# Designing a helical minibinder against a winged helix protein from Sphingomonas

A surface that mixes small apolar side chains with arginines poses a double problem: a binder must cover the apolar patches closely without burying nearby charges unpaired. The site considered here, on a winged helix DNA-binding protein from Sphingomonas, is of this kind. The binder is a helical minibinder of 94 residues.

Target sequence: MTTLSISSYVMAPAPRRPTPSAAPRRSVSDGIIDVAQRAYALNERRTALMGEGLFGDPAWNIMLDLFLSECEGRPLCVTSVCVGARASSATALRYIALLRARGLLDRIADTVDKRRTYVRLTDRGWNAMVDLLDGERGAEAERSGRRGRAAR

Starting binder sequence: GIRELIERGLDAAREFFTEEEIEELFREGGEDEFELSEEEMEAVRQAAAEVAAEIASRRARMEEEGEPSEEDEEELFLLAMELIFLINILENHQ

The predicted pose of the binder on its target:
């Protein structure tokens, strides 16, 4: 009985919940948001084309999903974070615990419905993601400039 | 200390999971062996204590109110799983 319940959480997709109260949006340049959105789309396409479970990058997926959610003011509950990790819920929960231990994310209680808990980046986690994505934005711009000239 | 926190966490988890299930969750949590600083380990200890306290608080409310919703039960179950993974981190650091 109880083993079946754990297996369900390992295999079952988490239900998405509507967000009754918006979180404040974090401000960042559109260029950095664009890099993050493309990275997210690439991860989705990778899974669609090659299948789940082949590429183990749950911590990155969690951080990226949280980054985009906070740009949009869209808080994520734990179950939504688990879906975005693209791994089993058990694996996602372990990485949430590890990322929390590293001071990169934390749990926040919902001020409207205190039975709900959301996950958010700490300032340290947010700043790390901004720094990372800003570096990639600059590299992409330089590559695009070279290709634009070559395409003539 | 840490040993007492681990024991209390496991006692709380045993209210939701059998010993076989706890062992399965430890295996599912993987065998990450990266080092955590003393500051990071303190954050893990504090997180484990916080999660254990939240579990107790929610159980007290659910007993007082008498008919927990499916959402209440799901949130409690997720907290219990999180506690297991936090305890696993503490054990791997011993």

All structures and mutational effects described here are inferred by computation, and none is measured.

Initially, binder helix 4 lays M81, F85, L86 and I89 across the target helix bearing A90, L93, R94, A97 and L98. Binder helix 3 runs past target R100, A101 and R102 toward R107 and R115, while helix 2 touches target I6. Each mutant is made from the best design so far and compared with it.

## G29I, F77V and L79I

Together, G29I, F77V and L79I are expected to weaken binding. In helix 2, I29 gains packing and a backbone hydrogen bond with target R94. In helix 4, the smaller V77 keeps target Y9 but loses S5, and I79 only grazes target R107, as leucine did. Binder E54 gains contacts, but E71 and E74 lose their salt bridges to target R116 and R17. These losses may outweigh the gains, and the starting design stays.

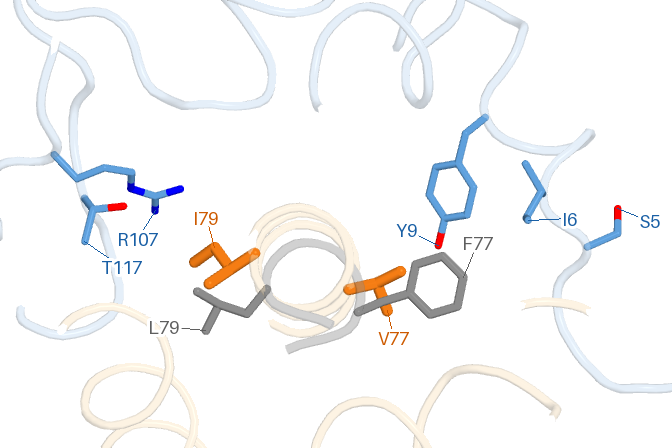
F77V and L79I near target S5, Y9 and R107, with old side chains gray, new ones orange and target residues blue. Dashes in these pictures mark polar contacts in a single prediction; the text counts only contacts that most of the models share.

## G30E, R58E and L86R

Adding G30E, R58E and L86R should make binding much weaker. The mutant has no reliably modelled placement, so its contacts cannot be read. Previously, loop residue G30 made no consistent contact, R58 in helix 3 hydrogen-bonded to the backbone of target R115, and L86 in helix 4 rested on target A97. Forcing a long, charged arginine against that alanine is one plausible cause. The mutations are dropped.

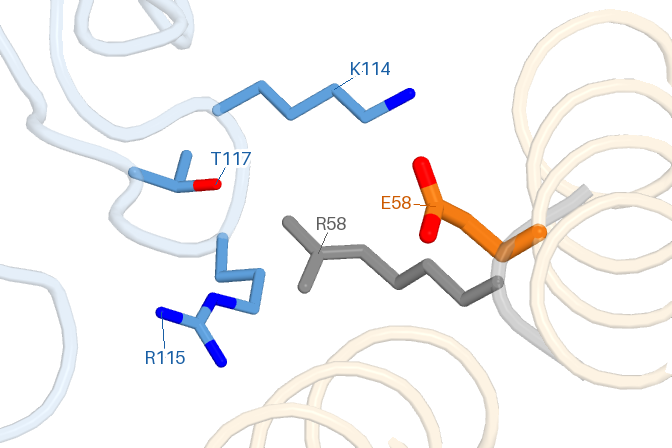
R58E with target K114, R115 and T117.

## R61Y, E74R and L79T

For R61Y, E74R and L79T, the predicted outcome is a large gain of affinity. In helix 3, R61 had no lasting contact, whereas tyrosine lies against target K114 and R115, whose long side chains can accommodate an aromatic ring. T79 packs against and hydrogen-bonds to target R107, which leucine scarcely reached. R74 keeps contact with target Y9, although the glutamate's hydrogen bond to it and salt bridge to target R17 disappear. Binder E54 also pairs with target R107. Better engagement of the basic residues probably helps, but no single mutation can be credited. All three are carried forward.

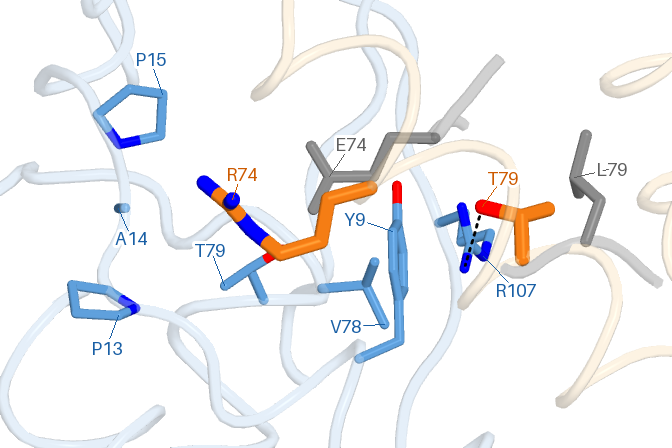
E74R and L79T with target Y9, A14, T79 and R107.

## E50W

With E50W, predicted binding comes out about equal to that of the best design so far. This helix 3 position exchanges a salt bridge to target R100 for packing against target R107 and T117, while binder E54 stops packing on R107. The new surface seems to repay roughly what is lost, and E50 is retained.

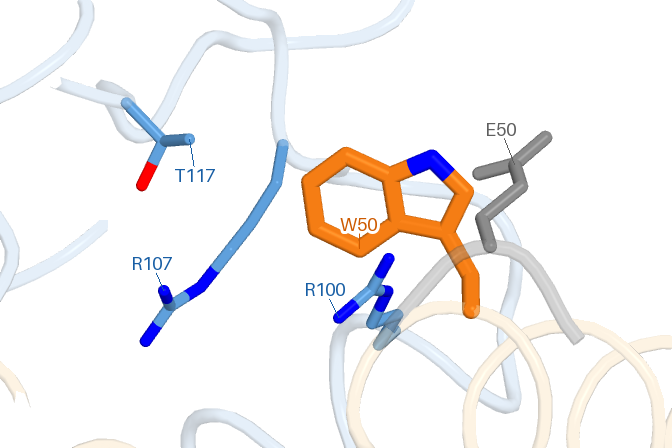
E50W with target R100, R107 and T117.

## A47I, Y61H, R74K and L78I

The combination of A47I, Y61H, R74K and L78I is expected to weaken binding greatly. I47 still touches target R100 and K74 still touches target Y9, but the smaller ring of H61 no longer holds target K114 and R115. I78 keeps target V78 and L93, trading target T79 for Y9. Binder L36 and E40 leave target A101, and E50 loses target R100, suggesting that a bulkier residue 47 may lift helix 3. None of the mutations is kept.

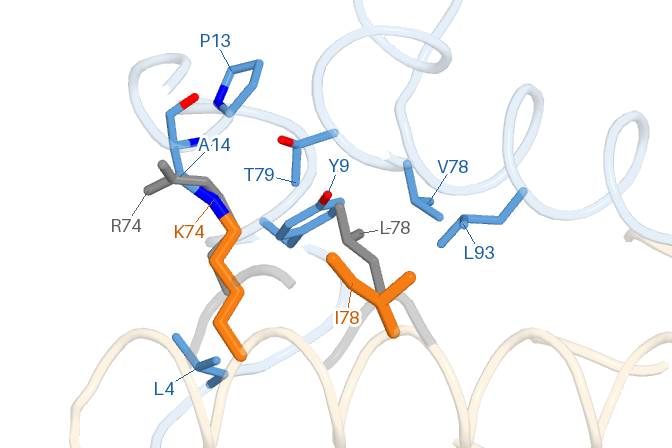
L78I and R74K with target Y9, V78, T79 and L93.

## F34W, E70L, F77Y and E82F

Introducing F34W, E70L, F77Y and E82F should make binding weaker. Loop residue W34 adds target R102 to its contact with L98, position 70 stays off the interface, and Y77 shifts from target I6 to L4 while keeping Y9. F82 packs against target I96, A97 and R107 but cannot form the glutamate's salt bridges to R100 and R107. Removing this acidic partner is the most evident chemical cost, though it is not tested alone. The set is discarded.

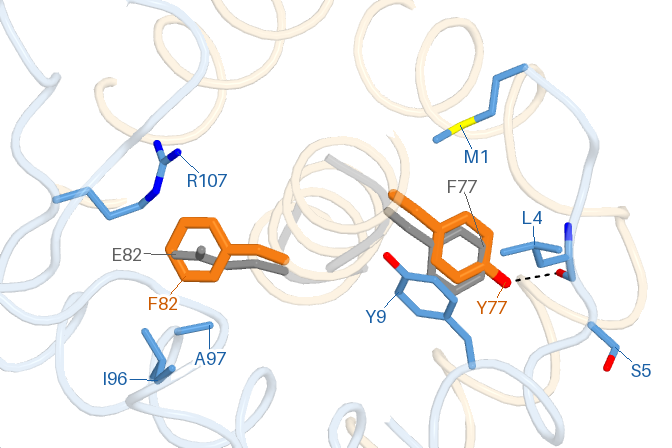
E82F and F77Y with target L4, Y9, I96, A97 and R107.

## L86F

For L86F, the prediction is a large loss of affinity. Phenylalanine keeps target A97 and also reaches R100, but binder I89 loses A97, E82 loses target I96, and E50 sits near the similarly charged target D106. The ring probably props helix 4 away from a closely fitted surface. Limited room here would also fit the earlier mutant containing L86R. Leucine stays.

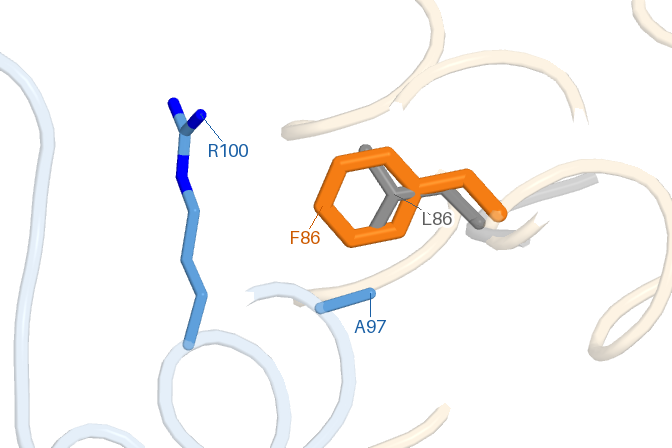
L86F with target A97 and R100.

## E40D

With E40D, modelled binding is weaker than for the best design so far. This helix 3 residue keeps its salt bridge to target R102, but its packing moves from target A101 to R102. Since the charge is unchanged, the extra methylene of glutamate appears to matter, perhaps by covering the alanine while the carboxylate reaches the arginine. E40 remains.

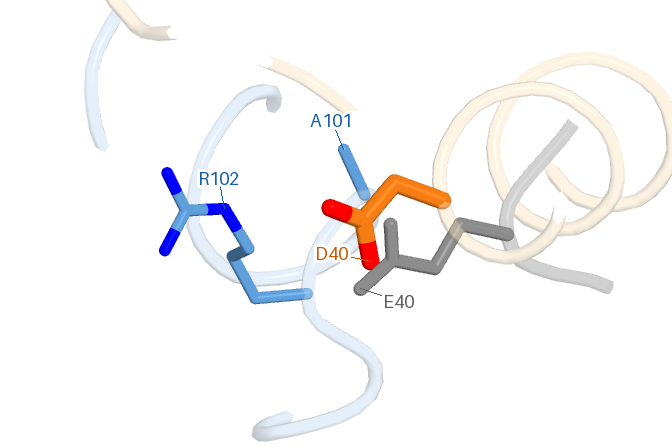
E40D with target A101 and R102.

## R74L, F77Y and T79L

R74L, F77Y and T79L are together expected to weaken binding sharply. L74 still meets target Y9, and Y77 exchanges target I6 for packing and a hydrogen bond to the backbone of L4. Restoring leucine at 79 removes the hydrogen bond and nearly all contact with target R107, which also loses packing from binder E54. This supports a role for threonine without isolating it. The mutant is set aside.

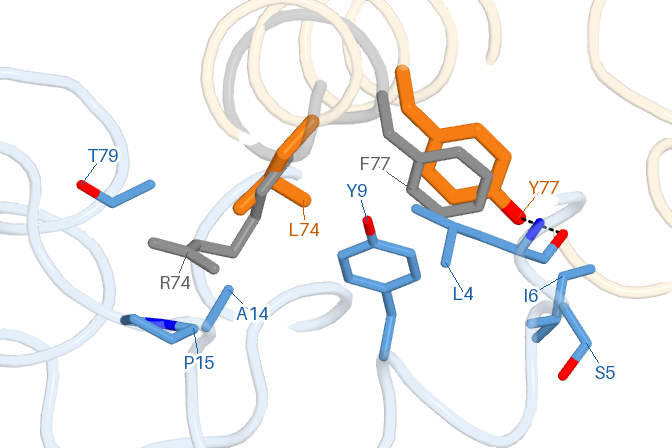
R74L and F77Y with target L4, I6, Y9 and A14.

## R58L

Adding R58L should make binding much weaker. Leucine removes a positive charge near target R107 and still packs against target R115, but its side chain cannot hydrogen-bond to the R115 backbone. Binder Y61 also loses target K114. The arginine seems to anchor this loop at a value exceeding any repulsion, consistent with the earlier mutant containing R58E. R58 is retained.

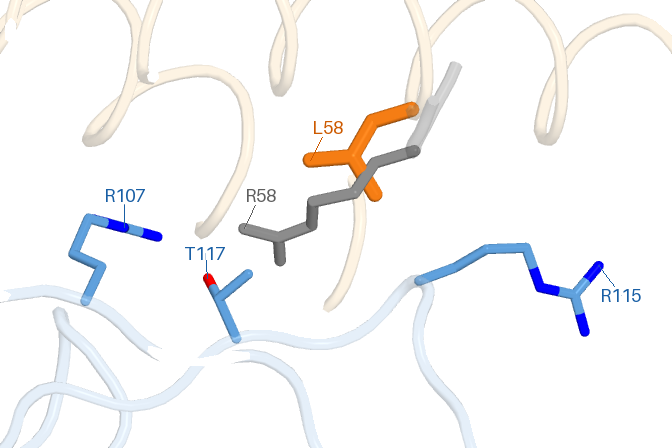
R58L with target R107, R115 and T117.

## A43N

For A43N, the predicted outcome is a gain of affinity. The alanine in helix 3 hardly reached target R100 and A101, whereas asparagine packs against A101 and hydrogen-bonds to its backbone. Carbonyls near the end of a helix often lack partners, so a short amide plausibly suits this spot. Binder E40 adds packing on target R102, although Y61 loses target K114 and D72 loses its salt bridge to target R115. A43N is carried forward.

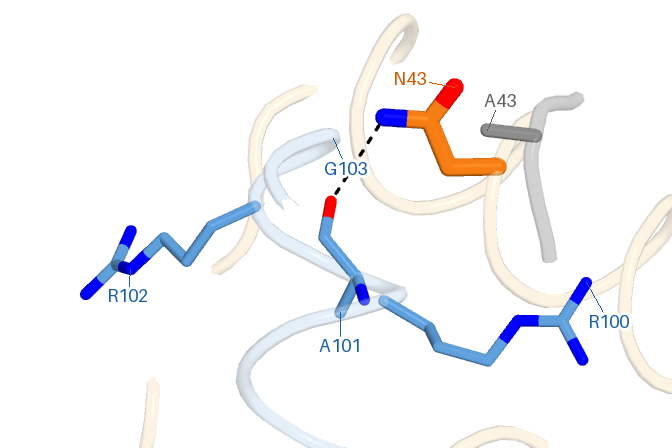
A43N with target R100, A101, R102 and G103.

## F17L, L25Y and V44E

With F17L, L25Y and V44E, predicted binding falls far below that of the best design so far, and no dependable bound arrangement emerges. In the parent design, F17 in a loop and L25 in helix 2 have no consistent target contact, while V44 in helix 3 lies against target A101. A carboxylate on that apolar spot could be costly, but disturbance of the binder's own fold is also possible. All three are dropped.

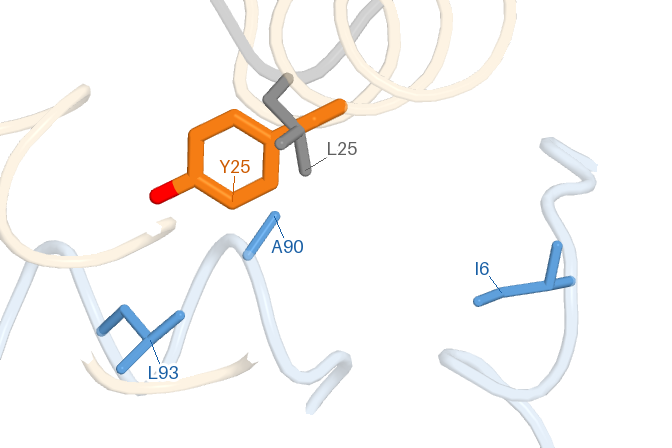
L25Y with target I6, A90 and L93.

## E50W in the N43 background

E50W is expected to leave binding about as it is. Tryptophan gives up the salt bridge to target R100 and covers target R107, I108 and T117. Binder E54 loses its salt bridge to R107 and hydrogen bond to T117, so packing apparently replaces polar contacts of similar worth. The mutation is not adopted here.

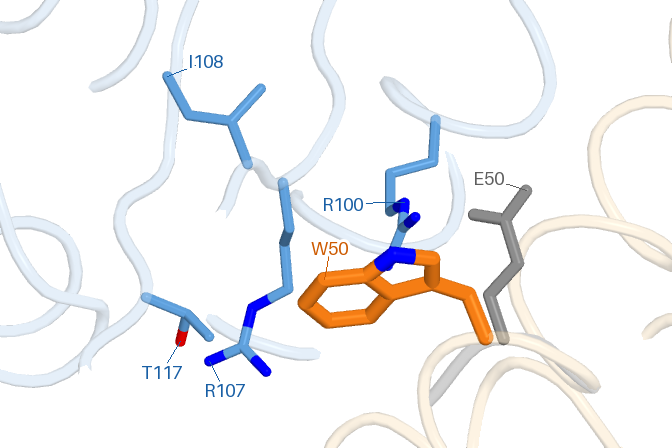
E50W with target R100, R107, I108 and T117.

## L25M, E73F and L78I

Adding L25M, E73F and L78I should make binding much weaker. M25 gains target I6, and position 73 in helix 4 stays off the interface. I78 keeps target V78 but loses T79 and L93, while binder E75 loses its hydrogen bonds to the backbone of target V78 and T79. Isoleucine branches close to the main chain and may fit less well than leucine. Both mutants containing it fare poorly, though each carries other mutations. The set is discarded.

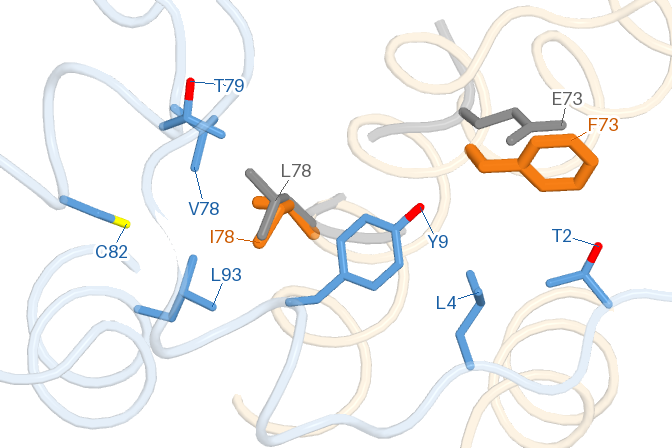
L78I and E73F with target Y9, V78, T79 and L93.

## F34L, E50W, S57R and Y61W

For F34L, E50W, S57R and Y61W, the prediction is improved affinity. L34 keeps target L98, and the backbone of neighboring E35 gains a hydrogen bond to target R102. W50 again trades target R100 for R107, I108 and T117, at the expense of binder E54's polar contacts. Position 57 in helix 3 makes no consistent contact before or after. W61 spans target K114 and R115, where tyrosine in the parent reached only R115. Since E50W alone is about neutral, the larger ring at 61 and the adjusted loop are plausible sources of the gain. All four are carried forward.

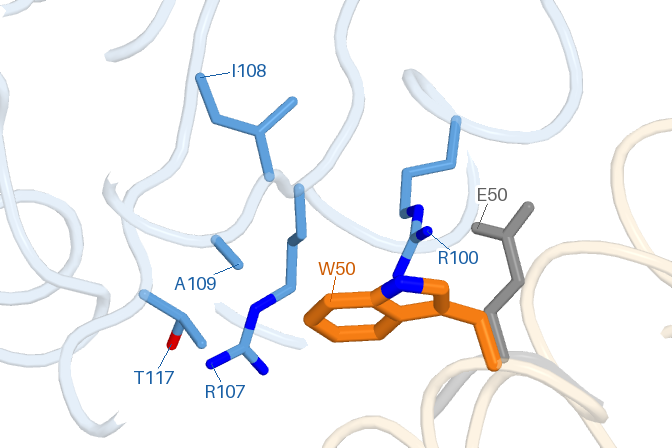
E50W with target R100, R107, I108, A109 and T117.

## F17I, E28F and R74F

With F17I, E28F and R74F, modelled binding comes out weaker than for the best design so far. I17 loses target I6, as does binder E21. In helix 2, F28 packs against target A90, T91 and R94 but lacks the former backbone hydrogen bond to R94. F74 keeps target A14 and T79 but loses Y9, and binder E75 loses its hydrogen bond to the backbone of target V78. The added packing seems insufficient to offset these losses, and the mutations are dropped.

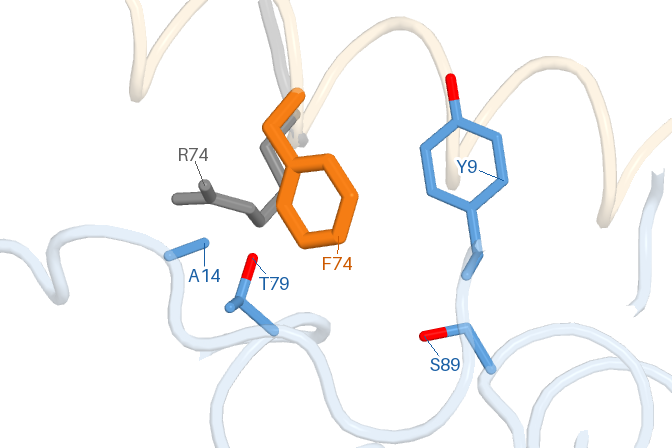
R74F with target Y9, A14, T79 and S89.

## The resulting design

The best design overall carries F34L, A43N, E50W, S57R, Y61W, E74R and L79T. Its interface is confidently modelled, and it is predicted to bind far better than the starting design.

Final binder sequence: GIRELIERGLDAAREFFTEEEIEELFREGGEDELELSEEEMENVRQAAAWVAAEIARRRAWMEEEGEPSEEDERELFLTAMELIFLINILENHQ

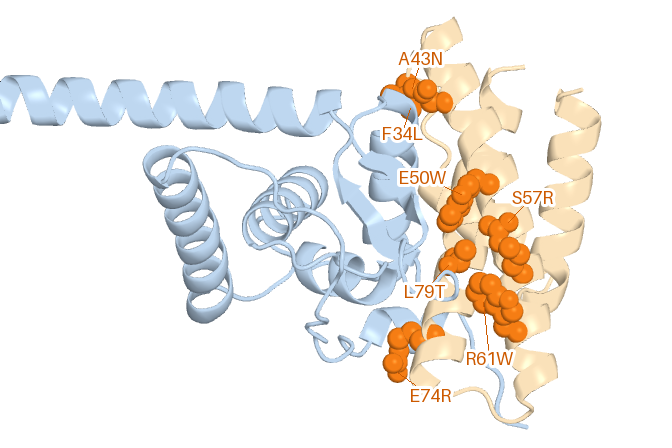
The whole final complex, with the target pale blue, the binder pale orange and side chains that differ from the start as orange spheres.

## What the predictions favor

The predictions favor a closely fitted apolar core, with binder L78, M81, F85, L86 and I89 covering the target from V78 and A90 to L98, V44 and A47 against target A101 and R100, and F77 beside target Y9. Around it they favor polar side chains of suitable reach: E40 for target R102, N43 for the A101 backbone, R58 for the R115 backbone and E75 for the V78 and T79 backbone. Support from combined mutations adds T79 for target R107, E82 for R100 and R107, R74 beside Y9, and a large aromatic at 61 against K114 and R115. Position 50 accepts glutamate or tryptophan.

The clearest changes to avoid, each tested alone, are phenylalanine at 86, leucine at 58 and aspartate at 40. Charge at 44 or 86, isoleucine at 78, valine or tyrosine at 77 and removal of the acid at 82 are also suspect, although they appear only in combinations. Overall, the predictions favor extra bulk at the rim only where it leaves the core fit and the backbone anchors intact.